A single histidine gives this site its character. It sits on a surface built mostly from helices, where leucine, valine and methionine side chains lie beside a few lysines, and it offers a nanobody something more specific than grease to hold. The target is a YlbF family regulator from an unclassified Spirochaetota bacterium, and the binder is a nanobody of 113 residues. All structures and all verdicts on binding here are computed, and none has been measured, so whether any of these designs really binds is unknown.

Target sequence: MEKYEFIVEKARELARMIENNEITVRYRESVEKMKHDAVAQRLLAELVRIGGELNNISGTDAEMTTGKAELEMLKNEFDNNIIVKDHILAQKEYLDMIKMVQERIKNPEM

Starting nanobody: DVQLVESGGGLVQPGGSLRLSCAASESILDLILMAWYRQGPGEQRELVAVIFSEEIPYYADSVKGRFTISRDNAKNMVYLLMSNLRPEDTAVYYCNRLLYGPWGQGTQVTVSS

Predicted structure:
Amino acid sequence: MEKYEFIVEKARELARMIENNEITVRYRESVEKMKHDAVAQRLLAELVRIGGELNNISGTDAEMTTGKAELEMLKNEFDNNIIVKDHILAQKEYLDMIKMVQERIKNPEM
Amino acid sequence: DVQLVESGGGLVQPGGSLRLSCAASESILDLILMAWYRQGPGEQRELVAVIFSEEIPYYADSVKGRFTISRDNAKNMVYLLMSNLRPEDTAVYYCNRLLYGPWGQGTQVTVSS
């Protein structure tokens, strides 16, 4: 039996607590909503297509400027989509929780 | 602003696997769309895969089912796991943001017998 097995078991308990937390559940639900929302998925596919084409272009300054403007307009539509906005917020809260847990492990303040 | 450093390339036999890594100099949380591109000898740079947040990937048809993109926002890392490699996958691979940004030096992948 490994000397640190008890510590690993406590880490697993912490992982379960994180997985069951409402912040984590909300984040996972937001991912599923993104995957199944036709509008959000269409906007994402368009961003991928146009963004890929723009990064491959070595054309004139005018063509580059027009492509950037089109990409920015599409990004604004994507960012304003309610499903996308909810996902971005849920991800931020989730990552903030993970960061705080990591900081406490590194610097126990108690 | 953000510097991106690719690594993990090498020489591999057909059918083999490699895992590419992309280390960012700063937080990539605000870089919602991250991507891998590749450029073969005498070819134009082409999009290989895109990842939105940590969960939603997109793939070029030529690599779908063989490549897996992932990212770890807490560690500022983006990955590309390449499986069942073919000679046509030989290229310099680049990590970049989809919404326009500077290119790194890339990492060479060579698939040869």
């Amino acid at each position: 039996m490994e000397k640190y097995e008890f510590i690993v078991e406590k880490a697993r308990e912490l992982a379960r607590m994180i997985e069951n937390n409402e912040i984590t559940v909300r984040y996972r639900e937001s991912v599923e909503k993104m995957k199944h929302d036709a509008v959000a998925q269409r906007l994402l596919a368009e961003l991928v297509r146009i963004g890929g084409e723009l990064n491959n272009i070595s054309g004139t300054d005018a063509e580059m400027t027009t492509g950037k403007a089109e990409l920015e307009m599409l990004k604004n539509e994507f960012d304003n989509n309610i499903i996308v906005k909810d996902h971005i917020l849920a991800q931020k809260e989730y990552l903030d929780m993970i960061k705080m847990v990591q900081e406490r492990i590194k610097n126990p303040e108690m | 602003d953000v510097q991106l450093v690719e690594s993990g390339g090498g020489l591999v036999q057909p059918g083999g696997s490699l895992r590419l890594s992309c280390a960012a100099s700063e937080s990539i949380l605000d870089l919602i769309l991250m991507a891998w591109y590749r450029q073969g000898p005498g070819e134009q740079r082409e999009l290989v895969a895109v990842i939105f947040s940590e969960e939603i990937p997109y793939y070029a048809d030529s690599v779908k089912g063989r490549f897996t993109i992932s990212r770890d926002n807490a560690k500022n890392m983006v990955y590309l796991l390449m499986s069942n490699l073919r000679p046509e996958d030989t290229a310099v691979y680049y990590c970049n943001r989809l919404l326009y940004g500077p290119w790194g030096q890339g990492t060479q992948v060579t698939v040869s017998s």

Residues are numbered sequentially along each chain, not by an antibody scheme.

The histidine is the target's His87. In the starting model, binder Ser53 in CDR2 hydrogen-bonds to it, and neighbouring Phe52 lies against it along with target Met34, Leu44 and Phe78. Elsewhere in CDR2, Val50 and Tyr58 rest on target Val48, while Ile56 covers Met34 and Lys35. Leu98 in CDR3 sits against target Leu47, Val48 and Gly51, and Leu99 reaches Leu71 and Lys75. CDR1 adds Leu29, Ile32 and Leu33, all greasy. This is the first working design.

## Mutant 1: Phe52Leu, Tyr58Trp and Leu98Met

Three substitutions arrive together. In the working design, Phe52 touches target Met34, Leu44, Phe78 and His87; Tyr58 touches Leu44 and Val48; Leu98 covers Leu47, Val48 and Gly51, and its backbone hydrogen-bonds to Asn55.

Predicted binding is essentially unchanged, so the working design stays as it is. Leu52 keeps Met34 and Phe78, Trp58 keeps only Val48, and Met98 keeps only Leu47. Binder Ile32 picks up new contacts with Met34, Phe78 and Val84, which may offset those losses. The three effects can't be separated.

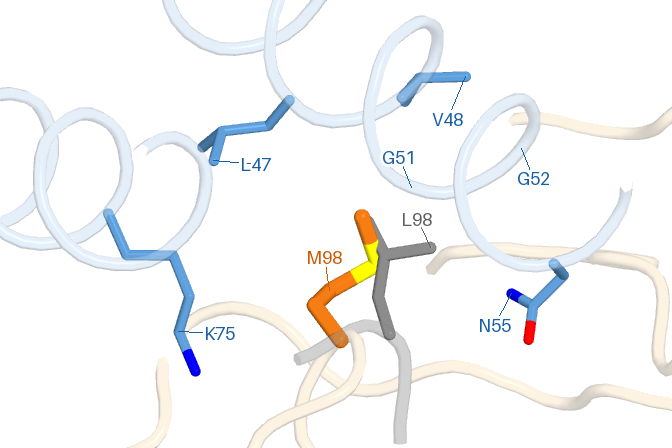
Close-up of Leu98Met with target Leu47, Val48, Gly51, Gly52, Asn55 and Lys75; the old side chain is gray, the new one orange and the target's residues blue. The close-ups each come from a single predicted structure, whose polar contacts are dashed; only those that persist from model to model count as bonds in the text.

## Mutant 2: Tyr100Asp

Tyr100 is in CDR3, where its ring lies against target Lys68. Aspartate swaps that aromatic surface for a short, negatively charged side chain.

The mutant is expected to bind about as well as the working design, which is kept. Asp100 forms a salt bridge with Lys68. A plausible reading is that one modest interaction with the lysine replaces another, charge pairing in place of ring contact, with no clear net gain.

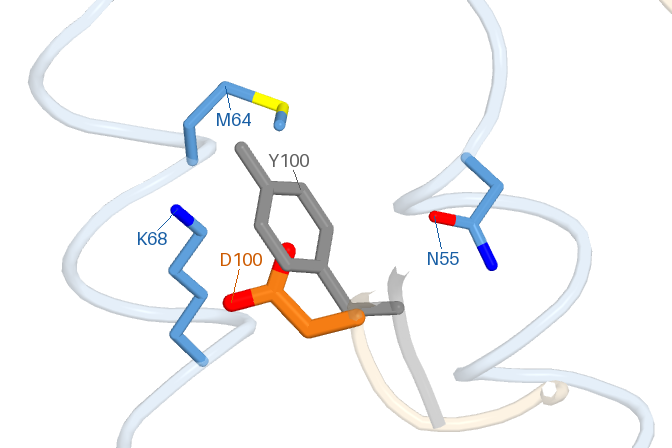
Close-up of Tyr100Asp with target Asn55, Met64 and Lys68.

## Mutant 3: Pro57Thr

Pro57 is in CDR2, between two residues that face the target, but has no steady target contact of its own. Threonine removes the proline ring, which restricts the backbone, and adds a small polar side chain.

This mutant ranks better in the predictions and becomes the working design. Thr57 doesn't touch the target either. Around it, Phe52 gains target Ile88, while Leu29 loses Leu95 and Tyr100 loses Lys68. The contacts don't explain the gain; an effect on the shape of the CDR2 loop is possible, but remains a guess.

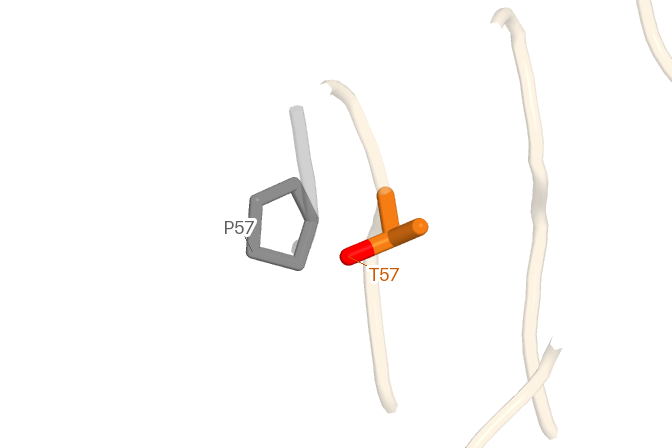
Close-up of Pro57Thr, where no target residue is close enough to be drawn.

## Mutant 4: Leu98Tyr

Leu98 in CDR3 still rests on target Leu47, Val48 and Gly51. Tyrosine is larger and aromatic, and brings a hydroxyl group.

Predicted binding is far weaker, and the working design keeps its leucine. Tyr98 loses all three of those neighbours and only grazes Leu71. Leu99 lets go of Leu71 and Lys75, and Phe52 loses Ile88, although Tyr100 gains Leu54. The likely reason is size: the bulkier ring doesn't appear to fit where leucine did, at least with the rest of the binder unchanged.

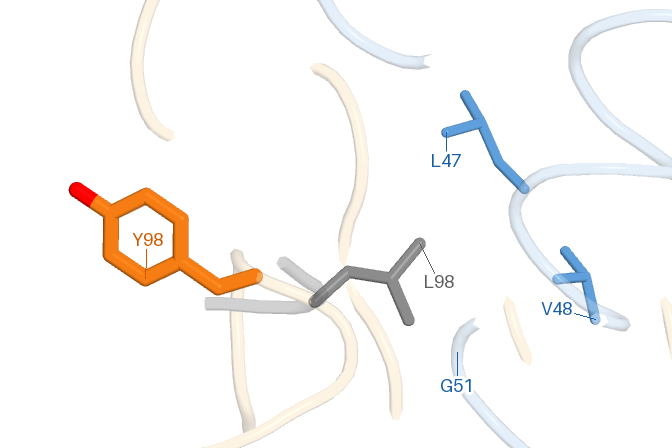
Close-up of Leu98Tyr with target Leu47, Val48 and Gly51.

## Mutant 5: Phe52Leu, Tyr58Glu and Leu98Tyr

The same tyrosine is tried again with two CDR2 substitutions. Phe52 now touches target Met34, Phe78, His87 and Ile88, Tyr58 touches Val48, and Leu98 has the contacts described above.

The triple mutant is expected to be a stronger binder than the working design and replaces it. Leu52 keeps Phe78, His87 and Ile88. Glu58 lies along Leu44, Ala45 and Val48, an unusual setting for a charged residue. Tyr98 now rests on Leu47 and Lys75, and its side chain hydrogen-bonds to the backbone of Leu47. Since Tyr98 alone did badly, its value seems to depend on its company, but whether Leu52, Glu58 or both make the difference is unresolved.

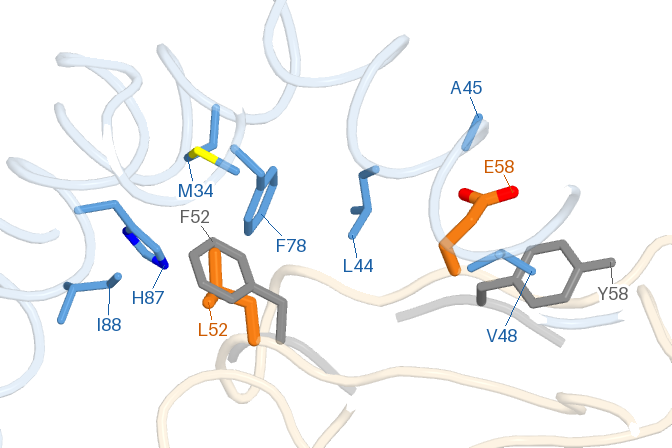
Close-up of Phe52Leu and Tyr58Glu with target Met34, Leu44, Ala45, Val48, Phe78, His87 and Ile88.

## Mutant 6: Leu29Phe, Ile32Phe and Tyr98Phe

All three positions receive phenylalanine. In CDR1, Leu29 touches target Leu95 and Ile32 touches Ile88. In CDR3, Tyr98 holds Leu47 and Lys75, with its hydrogen bond to the Leu47 backbone.

The mutant ranks far worse in the predictions and is set aside. Phe29 actually gains contacts, reaching Gln91, Lys92 and Leu95, and Phe32 keeps Ile88. Phe98 keeps Leu47 but loses Lys75 and, lacking a hydroxyl, the hydrogen bond. The whole binder also shifts on the target, so the drop can't be pinned on any one ring.

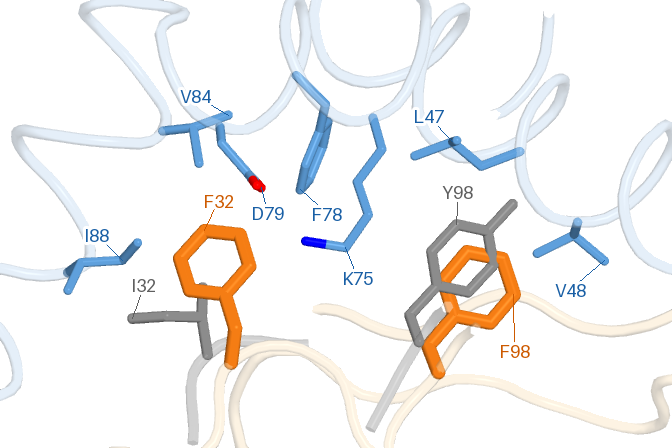
Close-up of Tyr98Phe and Ile32Phe with target Leu47, Val48, Lys75, Phe78, Asp79, Val84 and Ile88.

## Mutant 7: Ile56Asp

Ile56 is a CDR2 residue lying against target Met34, Lys35 and His87. Aspartate is shorter and negatively charged.

Predicted binding is far weaker, so isoleucine stays. The model no longer settles on a reliable placement for the binder, which leaves no new contacts to interpret. The probable cause is polarity: a charged group is a poor replacement for a greasy side chain beside Met34, and the nearby lysine evidently doesn't compensate.

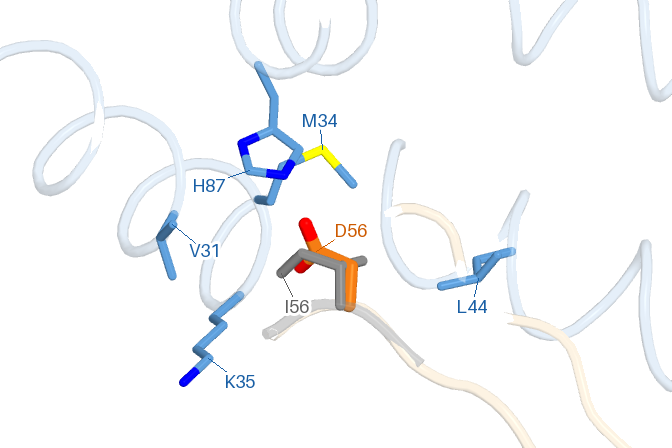
Close-up of Ile56Asp, laid onto the earlier design's pose, with target Val31, Met34, Lys35, Leu44 and His87.

## Mutant 8: Glu55Gln

Glu55, also in CDR2, rests on target Val31 and forms a salt bridge with Lys35. Glutamine has nearly the same size and shape but no charge.

The computed ranking hardly moves, and the working design keeps glutamate. Gln55 still lies on Val31 and hydrogen-bonds to Lys35. That preserved polar contact probably explains why losing the charge costs so little.

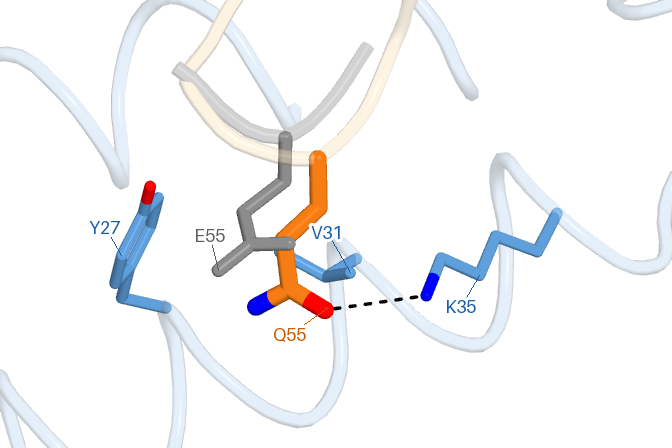
Close-up of Glu55Gln with target Tyr27, Val31 and Lys35.

## Mutant 9: Ser53Asn and Tyr98Leu

Ser53 is the CDR2 residue that hydrogen-bonds to target His87. Asparagine is larger but still polar. Alongside it, Tyr98, which touches Leu47 and Lys75, reverts to the original leucine.

This pair is expected to be a far weaker binder, and neither substitution is kept. No dependable arrangement of the complex emerges, so there are no contacts to compare. Crowding at His87 and loss of the tyrosine's hydrogen bond are both possible causes, and the pair doesn't separate them.

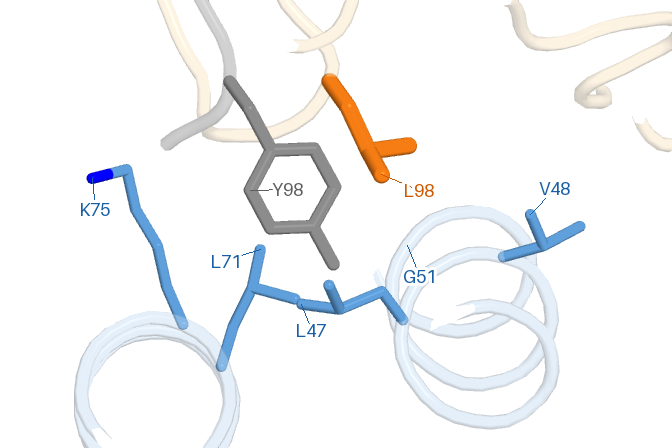
Close-up of Tyr98Leu with target Leu47, Val48, Gly51, Leu71 and Lys75.

## Mutant 10: Ser53Gln, Ile56Trp and Tyr59Phe

Three CDR2 positions change. Ser53 holds target His87, Ile56 covers Met34, Lys35 and His87, and Tyr59 makes only marginal contact with Val48.

The mutant ranks far worse by prediction, and the working design is unchanged. Again the model can't place the binder with confidence. Glutamine and tryptophan are both much larger than the residues they replace, so crowding is a reasonable suspicion, though the blame can't be divided.

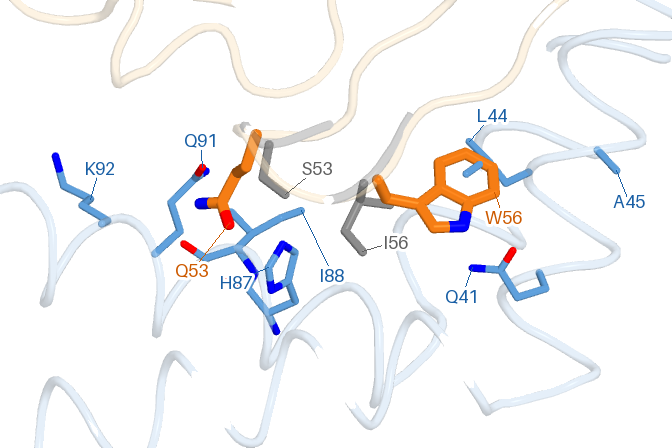
Close-up of Ile56Trp and Ser53Gln, laid onto the earlier design's pose, with target Gln41, Leu44, Ala45, His87, Ile88, Gln91 and Lys92.

## Mutant 11: Leu29Val and Ile32Ser

Both CDR1 positions become smaller, and position 32 also becomes polar. Leu29 touches target Leu95, and Ile32 touches Ile88.

Predicted binding is stronger, and the pair joins the working design. Neither Val29 nor Ser32 keeps a steady contact with the target, so the contacts don't account for the improvement. They suggest only that the two greasy contacts given up weren't essential. Which substitution helps is unknown.

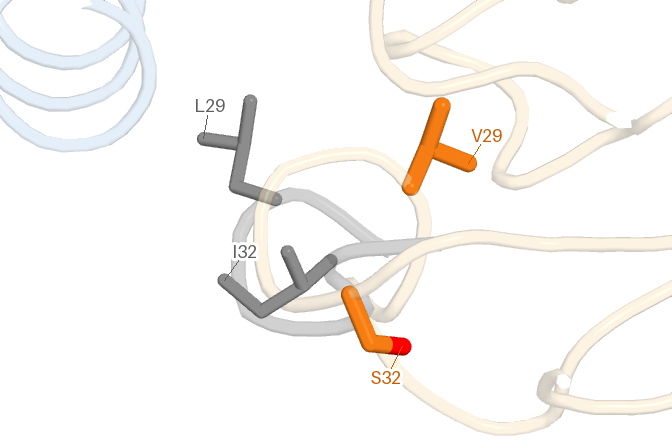
Close-up of Leu29Val and Ile32Ser, with the old binder laid onto the new pose and no target residue close enough to be drawn.

## Mutant 12: Leu33Gln, Leu52Met and Ile56Tyr

Leu33 in CDR1 rests on target Lys75. Leu52 touches Phe78, His87 and Ile88, and its backbone hydrogen-bonds to Gln91. Ile56 still covers Met34, Lys35 and His87.

The triple mutant is expected to bind far less well, and all three original residues stay. The predicted complex has no trustworthy geometry. Changing three contact residues at once may simply disturb too much of the interface, but the individual effects are hidden.

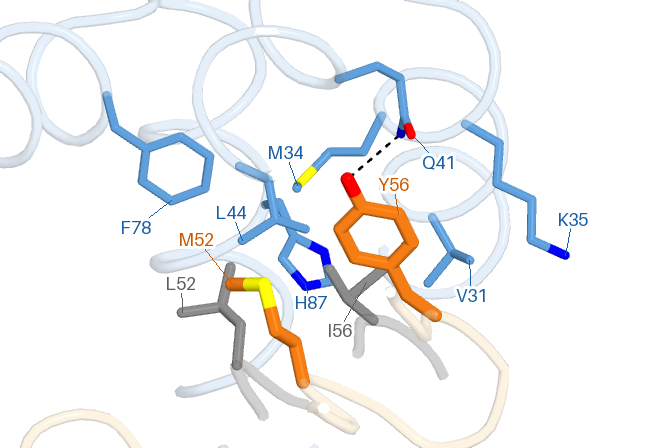
Close-up of Leu52Met and Ile56Tyr with target Val31, Met34, Lys35, Gln41, Leu44, Phe78 and His87.

## Mutant 13: Val50Ile, Ser53Gln and Glu58Asn

These substitutions are all in CDR2. Val50 rests on target Val48, Ser53 hydrogen-bonds to His87, and Glu58 lies against Leu44 and Val48.

Predicted binding is far weaker, and the working design stands. Ile50 and Asn58 keep their old contacts and each gain one, Leu44 and Ala45 respectively. Gln53 touches Val31 and His87 but no longer hydrogen-bonds to the histidine. Nearby, Glu55 ends up close to target Glu32, a like charge, and Leu52 loses Ile88. The lost hydrogen bond may contribute, but the combination doesn't prove it.

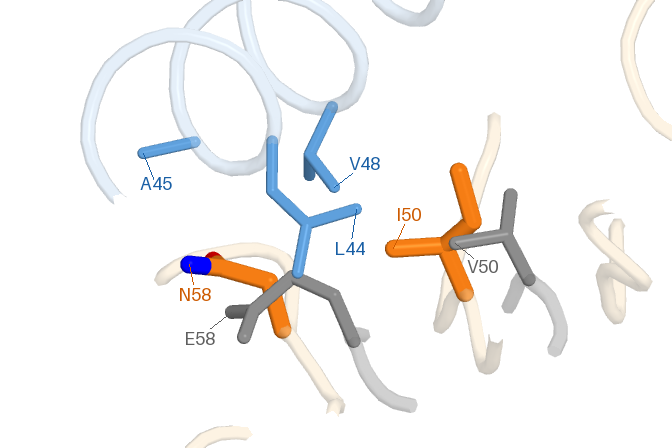
Close-up of Glu58Asn and Val50Ile with target Leu44, Ala45 and Val48.

## Mutant 14: Glu55Gln, revisited

This substitution returns in a changed binder, now carrying Val29 and Ser32. Glu55 again touches target Val31 and pairs with Lys35.

The mutant is predicted to be on a par with the working design, which keeps its glutamate. Gln55 once more holds Val31 and hydrogen-bonds to Lys35. In CDR1, the backbone of Asp30 gains a hydrogen bond to Gln91, and Leu31 gains Lys92. As before, a neutral polar group seems to serve Lys35 about as well as a charged one.

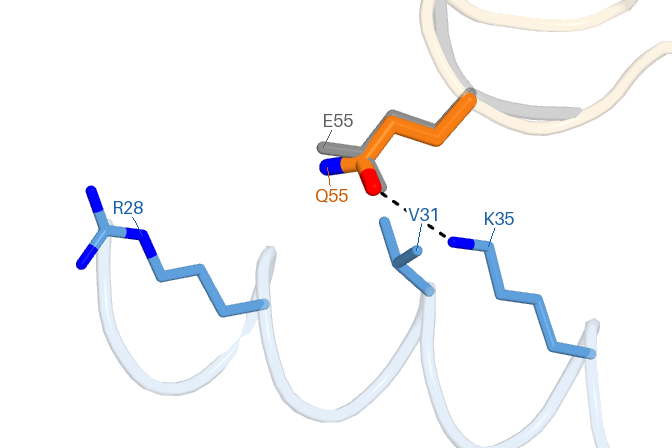
Close-up of Glu55Gln with target Arg28, Val31 and Lys35.

## Mutant 15: Ile28Leu

Ile28 is in CDR1 and has no steady target contact. Leucine is the same size and equally greasy, differing only in where it branches.

The computed ranking shows no meaningful change, and isoleucine remains. Leu28 doesn't touch the target either. So mild a swap, away from the interface, would be expected to matter little.

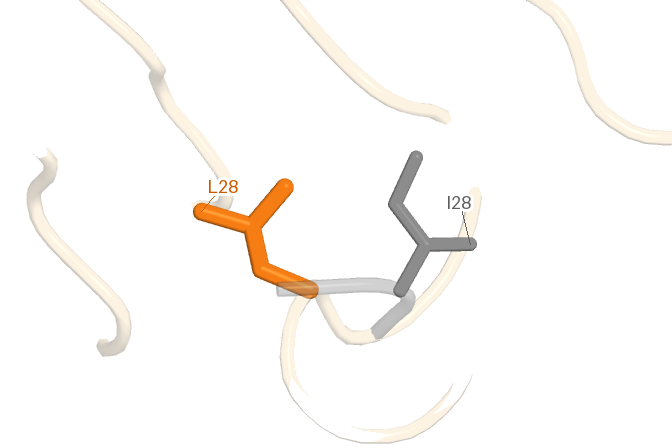
Close-up of Ile28Leu, where no target residue is close enough to be drawn.

## Mutant 16: Glu55Gly and Tyr98Leu

Glycine removes the whole side chain that touches target Val31 and pairs with Lys35. Tyr98, which now rests on Leu47, Leu71 and Lys75 and hydrogen-bonds to the Leu47 backbone, becomes leucine.

This mutant ranks worse in the predictions, and the working design is retained. Gly55 has only a trace of contact with Lys35, and Leu98 keeps only Leu47. Ser53 and Ile56 also lose contact with His87. Lost contacts at both positions fit the decline, but their shares are unknown.

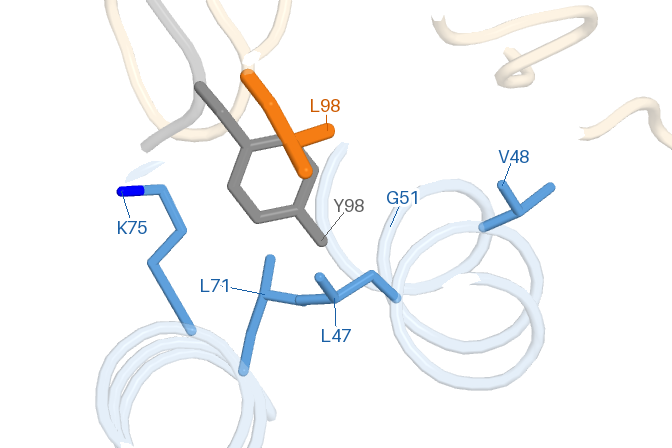
Close-up of Tyr98Leu with target Leu47, Val48, Gly51, Leu71 and Lys75.

## Mutant 17: Glu55Met

Here Glu55 changes alone. Methionine is similar in length but greasy and uncharged, so it can reach target Val31 but can't form a salt bridge with Lys35.

It is expected to be a weaker binder, and glutamate stays. Met55 does keep Val31, while binder Asp30 forms a new salt bridge with Lys92. The likely cost is the lost polar partner for Lys35, which glutamine had preserved.

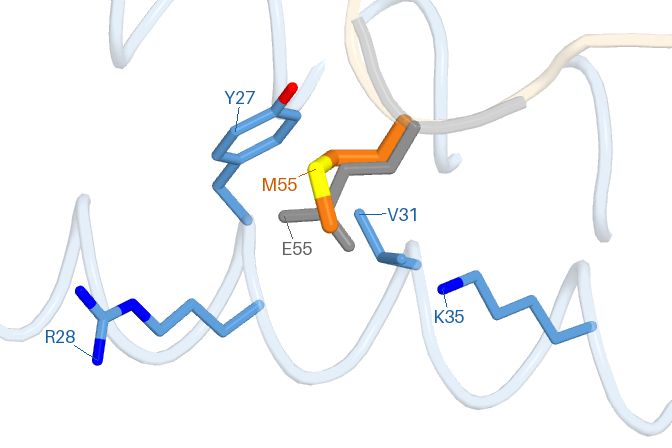
Close-up of Glu55Met with target Tyr27, Arg28, Val31 and Lys35.

## The final design

The best design overall is the one from mutant 11. It differs from the start by Leu29Val, Ile32Ser, Phe52Leu, Pro57Thr, Tyr58Glu and Leu98Tyr, and its predicted binding is far stronger than the starting nanobody's.

Final nanobody: DVQLVESGGGLVQPGGSLRLSCAASESIVDLSLMAWYRQGPGEQRELVAVILSEEITEYADSVKGRFTISRDNAKNMVYLLMSNLRPEDTAVYYCNRYLYGPWGQGTQVTVSS

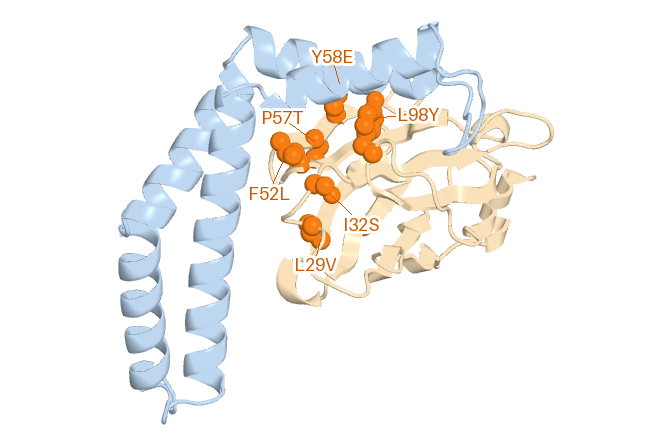
The whole final complex, with the target pale blue, the binder pale orange and the side chains that differ from the start shown as orange spheres.

## What this target wants from a binder

The predictions favor a CDR2 that combines compact greasy residues with well-placed polar ones. At position 56, keep isoleucine against target Met34, Lys35 and His87: aspartate alone is strongly disfavored, and tryptophan and tyrosine appear only in mutants that fare badly. At position 52, leucine suits the patch formed by Phe78, His87 and Ile88, although it is never tested alone.

Position 53 favors a small polar residue that can hydrogen-bond to His87. Asparagine and glutamine do poorly there, but always alongside other substitutions. Position 55 needs a polar side chain long enough to reach Lys35. Glutamate and glutamine are nearly interchangeable, while methionine is worse.

In CDR3, position 98 depends on its surroundings. Tyrosine fails in the earlier binder but belongs to a better one with Leu52 and Glu58, where it holds Leu47 by contact and hydrogen bond. Changing it back to leucine, or to phenylalanine, appears only in weaker combinations. Glu58 is best treated as part of that set.

Not every gain comes from touching the target. Thr57 helps on its own without contact, and Val29 and Ser32 help as a pair while giving contacts up. What to avoid, then, is a charge in place of Ile56, a greasy side chain opposite Lys35, and the assumption that more aromatic surface in CDR1 must help.